The target is a bacterial ABM domain-containing protein.

Target sequence: MAIKVIVELKAEPGRRDELAKVLHELLDDLGPVLQQRGSLGSTVYEVVDDPDTLVEIADWESAAARDAVMSDPAAAEAMARVFELLAGPFRATVVQEA

Starting antibody Fv, numbered sequentially along each chain: VH: QVQLQESGPGLVKPSETLSLTCTVSGFDIKEHNLHWVRQAPGKGLEWLGVIDYNGDPDYNTPFTSRLTISVDTSKNQFSLKLSSVTAADTAVYYCAREERHQALHWGQGTLVTVSS VL: EIVLTQSPDFQSVTPKEKVTITCRASQSVFAYLHWYQQKPDQSPKLLIKHADHLESGIPSRFSGSGSGTDFTLTINSLEAEDAATYYCQQDVIYPLTFGQGTKLEIK

Computed backbone of the complex, before any changes:
């Protein structure tokens, strides 16, 4: 069953623009591979009233497909640049059509 | 010297609200994520929730309807309120801090007993 | 939610032995896995952060390794004072979660 994942990422103060650039580069570089592994695409948004926060809304063919990608050791290397810019754990909400 | 100290009543009656305060010193509370964790006697560690450096809370799922974490930056304090307690809420309660995506550093803990 | 499973739950060990405790995550936690030591009637104490960074003041007989889903805490030559319960913890994603704990006792 297809899902959407709403991910809230809090950047270190003053570094949201840098985090956004890193996320866009990562999504561009990995897009084809992620698509082959069940990603249906994602979009990154700025939170208008919170200068530290980005929201990514990602579409996946299934929760299992996302879990497999997130469990791959290669994900740790790809995400290293992102984690260097985060001010804490991210928040993720998995949703499906009501 | 960084310190966290829990305070509050050690005994709470069933159905009442458990209320604890963590007083911190040696760091600016605005630069840290602030957590509450508890441990029932003889049991493991259970994360209750956080209030982040922006004041945004996140609560562990079983507690979302009963738990409130708040911060008073002017007093360098943050607090926990857990409503409608039962004997299952008897535990040592720890406050903890993390310097934005670092590991937890813990207070000394305070035992709260829920009993008639 | 990321489930952390430690092994073993309990181990009785002889001083000077090498002890290995494992923590397995249900999803990748990258390197965001921490180890704590808790002695009876004390609060948890940070031993190792980010999988393999020894906290200041912790004896060098403690070390950590791993990334992704499989992590190990090693005590290279066990001392009597190391009798305690050990917990792993992840902080990649909320809610934060802990392993169920590993209790070490001295024979």
């Amino acid at each position: 069953m297809a899902i959407k994942v709403i991910v809230e990422l809090k950047a270190e103060p003053g570094r949201r623009d840098e985090l956004a650039k890193v996320l866009h580069e990562l999504l561009d570089d990995l897009g084809p591979v992620l698509q082959q592994r069940g990603s249906l695409g994602s979009t990154v948004y700025e939170v208008v009233d919170d200068p530290d926060t980005l929201v990514e809304i990602a579409d996946w063919e299934s929760a299992a497909a996302r879990d497999a990608v997130m469990s791959d050791p290669a994900a740790a290397e790809a995400m290293a640049r992102v984690f260097e810019l985060l001010a804490g754990p991210f928040r993720a909400t998995v949703v499906q059509e009501a | 010297q960084v310190q966290l100290q829990e305070s509050g009543p050690g005994l709470v009656k069933p159905s009442e609200t458990l209320s604890l305060t963590c007083t911190v010193s040696g760091f600016d509370i605005k630069e840290h994520n602030l957590h509450w964790v508890r441990q029932a006697p003889g049991k493991g560690l259970e994360w209750l929730g956080v209030i982040d450096y922006n004041g945004d809370p996140d609560y562990n799922t079983p507690f979302t309807s009963r738990l409130t974490i708040s911060v008073d930056t002017s007093k360098n304090q943050f607090s926990l309120k857990l409503s409608s307690v039962t004997a299952a809420d008897t535990a040592v309660y720890y406050c903890a801090r993390e310097e934005r995506h670092q590991a937890l550093h813990w207070g000394q803990g305070t035992l709260v007993t829920v009993s008639s | 939610e990321i489930v952390l499973t430690q092994s073993p739950d309990f181990q009785s060990v002889t001083p000077k032995e090498k002890v290995t405790i494992t923590c397995r995550a249900s999803q990748s936690v990258f390197a965001y896995l921490h180890w704590y030591q808790q002695k009876p009637d004390q609060s948890p104490k940070l031993l190792i952060k980010h999988a393999d960074h020894l906290e200041s003041g912790i004896p060098s007989r403690f070390s950590g390794s791993g990334s992704g889903t499989d992590f190990t805490l090693t005590i290279n030559s066990l001392e009597a004072e190391d009798a305690a319960t050990y917990y792993c913890q992840q902080d990649v994603i909320y809610p934060l979660t802990f392993g169920q704990g590993t209790k070490l006792e001295i024979k």

Every structure and binding outcome here is a computed prediction, with no experiment behind it.

## Variant 1

What do heavy E98I and light F30R do to the interaction with the target?

Result: They are predicted to loosen it greatly. Heavy E98 only grazes target P89, but light F30 rests on a hydrophobic patch of target M70, A75, A76, M79 and F83. A charged arginine probably suits that patch poorly, though the variant has no reliable modelled complex to show either swap's part. We keep the starting design.

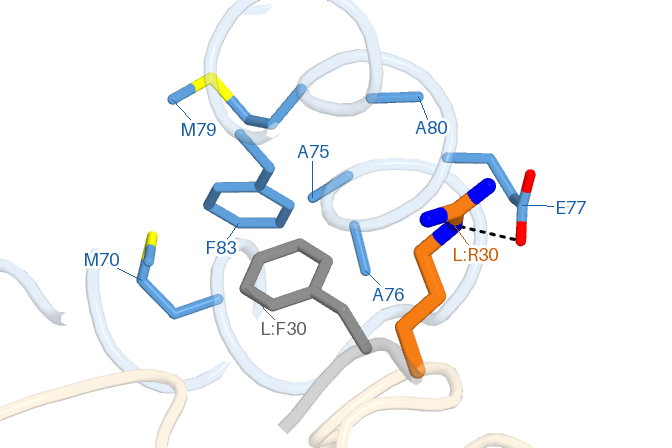
Light F30R beside target M70, A75, A76, M79 and F83, with the old side chain gray, the new one orange and target residues blue. Here and below, any dashes link polar atoms that lie close in one sampled model; the description keeps to bonds found in a majority of the models.

## Variant 2

Does the antibody bind better with heavy N33F and heavy N54S?

Result: No, predicted binding is worse. Heavy F33 lies against target A87 but cannot make asparagine's hydrogen bond to its backbone. Heavy S54 gains a hydrogen bond to target K10, while heavy Y53 loses one to target D52. The lost bonds may outweigh the gains, but we cannot blame either swap alone.

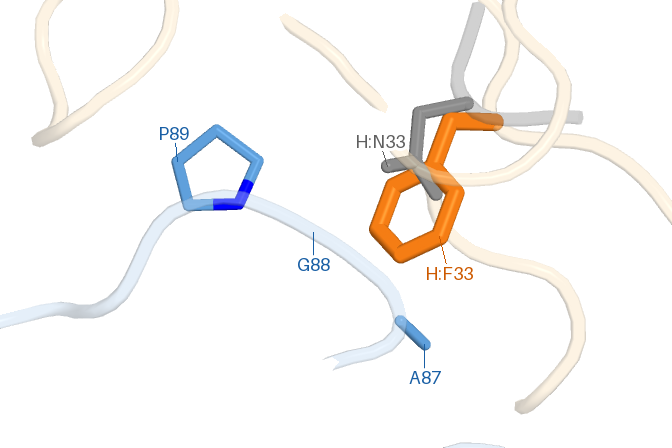
Heavy N33F beside target A87, G88 and P89.

## Variant 3

Say we introduce heavy D56F and light Y94R. Gain, loss, or no real change?

Result: A predicted loss. Heavy F56 touches target D50, removing a possible repulsion but also the salt bridge to target K10. Light R94 keeps the backbone hydrogen bond to target F90 yet loses tyrosine's contact with target R91, perhaps because both are now positive. Either swap could be costly.

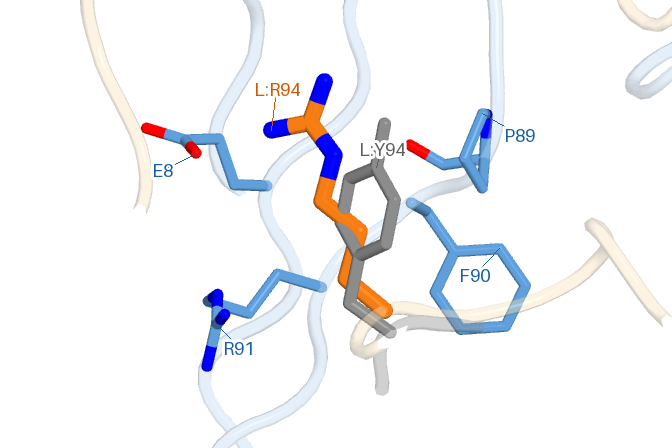
Light Y94R beside target P89, F90 and R91.

## Variant 4

Might light F30Y and light Y94K make this a weaker binder?

Result: Yes, weaker in the prediction. Light Y30 loses contact with target M70, and heavy Y53 loses its hydrogen bond to target D52. Light K94 keeps tyrosine's partners. Both swaps add polarity against largely nonpolar surfaces, which may explain the decline.

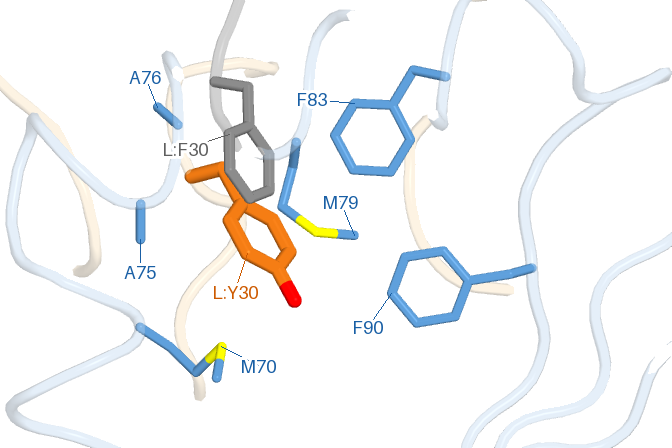
Light F30Y beside target M70, A75, A76, M79 and F83.

## Variant 5

Does heavy D58E compromise recognition of the target?

Result: No, modelled recognition is about the same. In CDR-H2, either acid lies against target R91 and forms a salt bridge with it, so the extra length seems tolerated. With nothing gained, we stay with the starting design.

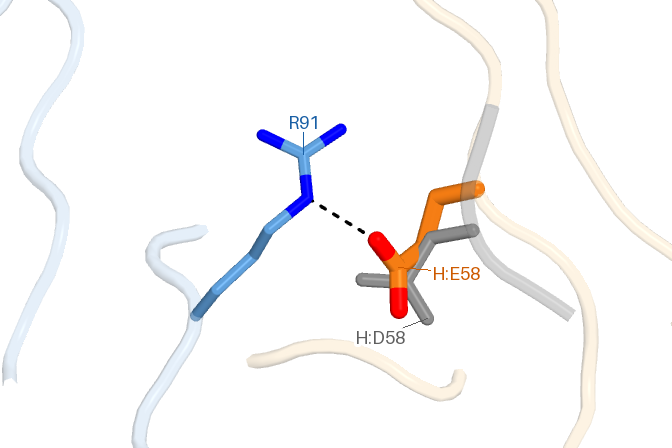
Heavy D58E beside target R91.

## Variant 6

What does light V92L do to the interaction?

Result: It tightens the predicted interaction. Like valine, this CDR-L3 leucine nestles against target F83 and F90 and shares a backbone hydrogen bond with the latter. The partners are unchanged, but the larger hydrophobic side chain may fill the space beside those rings better. This becomes the best design so far.

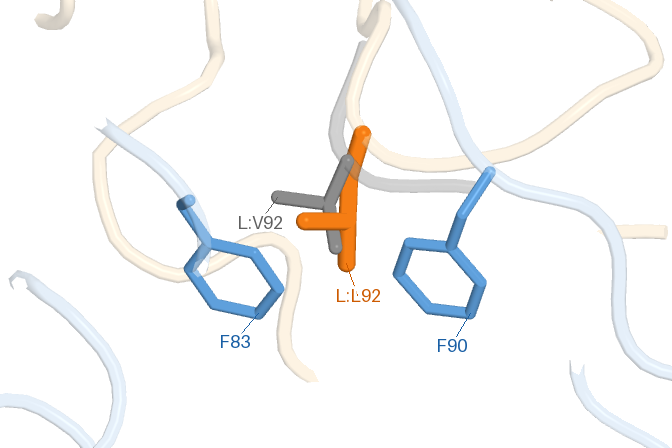
Light V92L beside target F83 and F90.

## Variant 7

Is binding better with heavy H101A and light Y94G?

Result: No, it is predicted to be far worse. Heavy H101 covers target G88 and P89, and light Y94 meets the same proline. Removing both rings probably strips away that packing, and glycine may also slacken CDR-L3. No dependable bound structure emerges to check this.

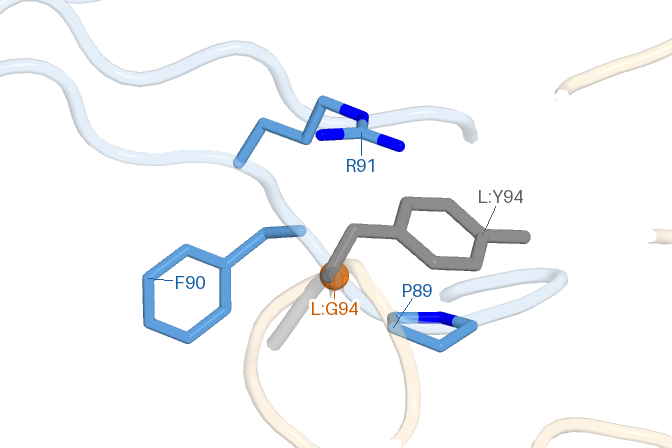
Light Y94G beside target P89, F90 and R91.

## Variant 8

Suppose we make light F30M and light Y32F. Does binding rise, fall or hold?

Result: Computed binding falls. In CDR-L1, light M30 keeps target A76, M79 and F83 but misses target M70. Light F32 still meets target F83 without its hydroxyl. A flexible methionine may cover the patch less well than a ring, though this pair cannot isolate that.

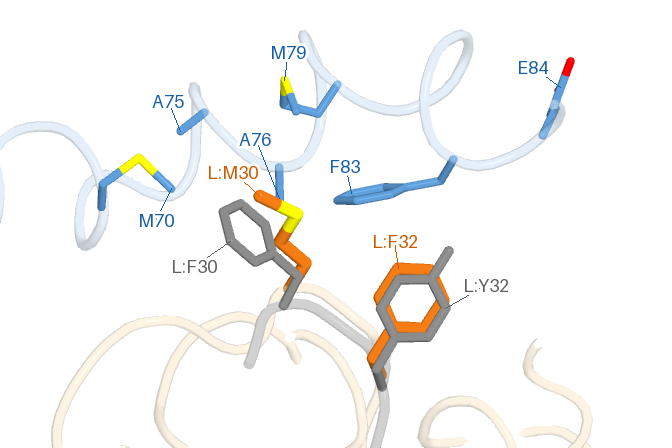
Light F30M and Y32F beside target M70, A76, M79 and F83.

## Variant 9

Would you expect light Y94W to weaken binding?

Result: Yes, predicted binding is far weaker. Light Y94 sits against target P89 while its backbone bonds to target F90. With tryptophan, the antibody cannot be placed reliably on the target. Being aromatic is evidently not enough, and the bulkier ring may simply not fit.

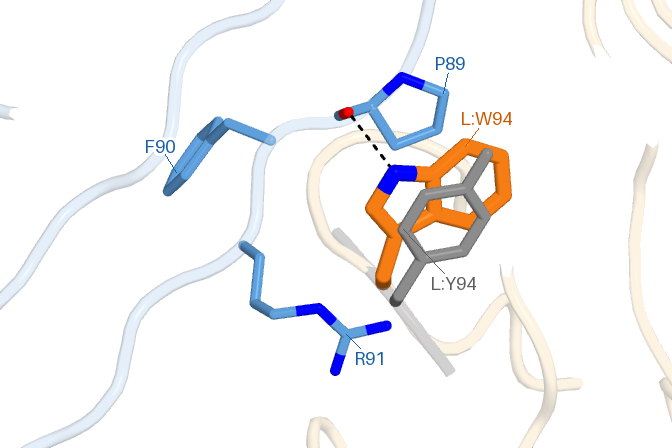
Light Y94W beside target P89, F90 and R91.

## Variant 10

Do heavy R100K and light I93Q compromise recognition?

Result: No, predicted recognition improves. In CDR-H3, heavy K100 loses arginine's salt bridge to target E12 and only brushes the surface. Light Q93 keeps target F90 but leaves target A92, while light F30 picks up target A75. These contacts, mostly losses, do not readily explain the gain. Both swaps join the best design so far.

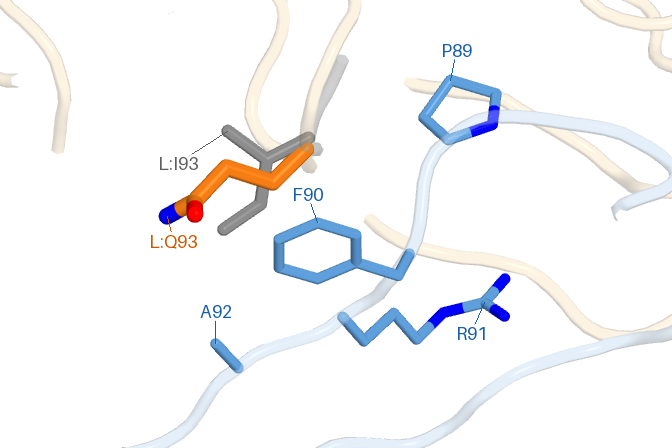
Light I93Q beside target F90, R91 and A92.

## Variant 11

How does heavy I29M affect the interaction?

Result: The modelled interaction holds about steady. Neither side chain at this CDR-H1 position makes lasting contact with the target, which may be why the swap matters little, even though light F30 slips off target A75. We keep isoleucine.

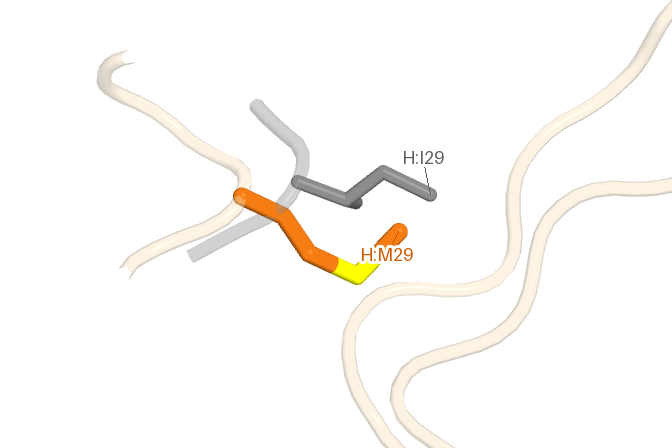
Heavy I29M, with no target residue near enough to draw.

## Variant 12

Does heavy H101Q make the antibody bind better?

Result: No, predicted binding is about the same. Glutamine covers target G88 and P89 as histidine does, suggesting that a ring is dispensable here. Heavy K100 gains a salt bridge to target E12 and a backbone bond to target A87, while heavy Y53 loses contact with target K10. We keep histidine.

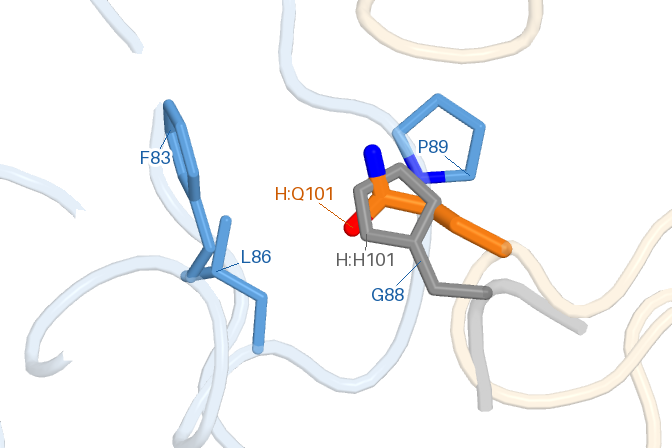
Heavy H101Q beside target F83, L86, G88 and P89.

## Variant 13

Say we build in heavy E99Y and light D91N. Gain, loss, or neither?

Result: A predicted gain. Heavy position 99 has no stable target contact before or after, and light position 91 only skims target P89, so the contacts offer no explanation. Removing negative charge may help the CDR3 loops settle or approach an acidic target. Both swaps carry forward.

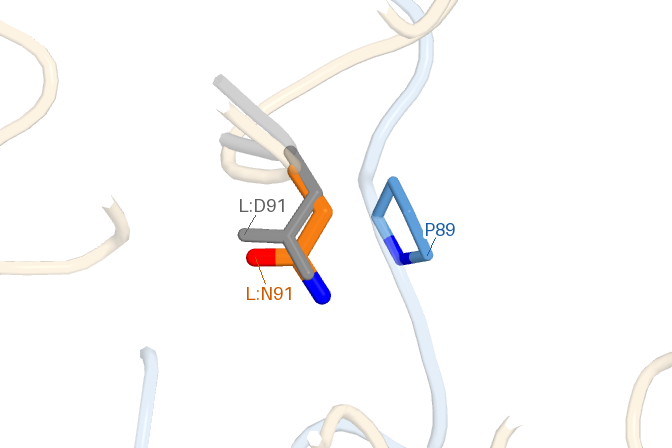
Light D91N beside target P89.

## Variant 14

Could heavy N54S and heavy L104F leave us with a weaker binder?

Result: No, a stronger one is predicted. Heavy S54 trades asparagine's hydrogen bond to target D52 for one to target K10. Heavy position 104 makes no lasting contact either way, but phenylalanine may reshape CDR-H3: heavy Y99 now meets target A87, and heavy K100 forms a salt bridge with target E12, despite nearing the positive target R15.

Heavy N54S also appears in variant 2, so its partner swap or the surrounding design seems to matter. Both swaps enter the best design so far.

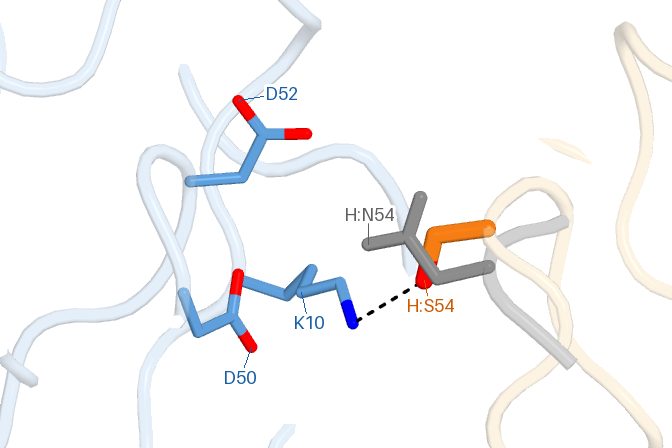
Heavy N54S beside target K10, D50 and D52.

## Variant 15

Does light F30M on its own compromise recognition?

Result: Yes, predicted recognition suffers. Methionine retains target A75, A76, M79 and F83 but again misses target M70. Light S28 gains contact with target M70 and a hydrogen bond to its backbone, without making up the loss. Phenylalanine's broad ring appears to span this patch better, and it stays.

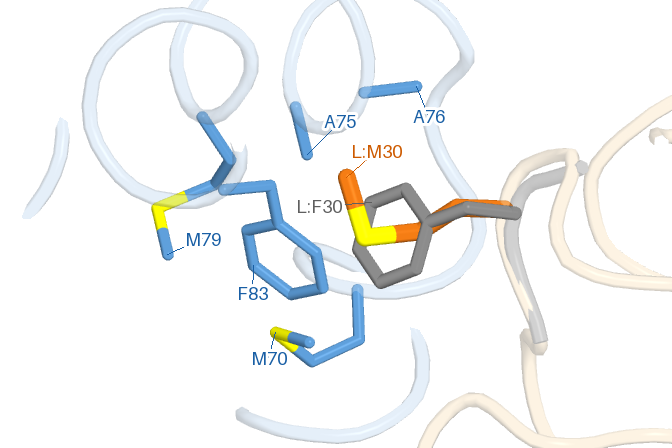
Light F30M beside target M70, A75, A76, M79 and F83.

## What the target wants

The best design overall is variant 14, predicted to bind far better than the start. It carries heavy N54S, E99Y, R100K and L104F with light D91N, V92L and I93Q.

Final sequence: VH: QVQLQESGPGLVKPSETLSLTCTVSGFDIKEHNLHWVRQAPGKGLEWLGVIDYSGDPDYNTPFTSRLTISVDTSKNQFSLKLSSVTAADTAVYYCAREYKHQAFHWGQGTLVTVSS VL: EIVLTQSPDFQSVTPKEKVTITCRASQSVFAYLHWYQQKPDQSPKLLIKHADHLESGIPSRFSGSGSGTDFTLTINSLEAEDAATYYCQQNLQYPLTFGQGTKLEIK

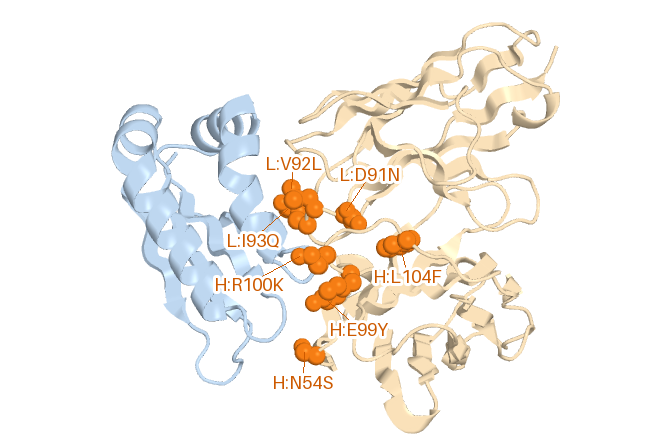
The final complex, with the target pale blue, the binder pale orange and side chains that differ from the start as orange spheres.

On the light chain, the predictions favor well-fitted hydrophobic side chains: F30 across the target's helical patch from M70 to F83, L92 against target F83 and F90, and Y94 against target P89. The backbones of light L92 and Y94 also hydrogen-bond to target F90.

On the heavy chain, they favor a polar network. Heavy D52 and D56 pair with target K10, which also bonds to heavy S54, and either acid at heavy position 58 serves target R91. Heavy N33 and Y53 bond to the backbone of target A87 and A11 respectively, while histidine or glutamine at heavy position 101 covers target G88 and P89. Among the retained swaps, only light V92L earns individual credit; the others are favored as pairs.

The predictions argue against methionine at light position 30 and tryptophan at light position 94, and every paired swap at those sites also fares worse. With less certainty, they discourage trading the polar contacts of heavy N33 or D56 for phenylalanine.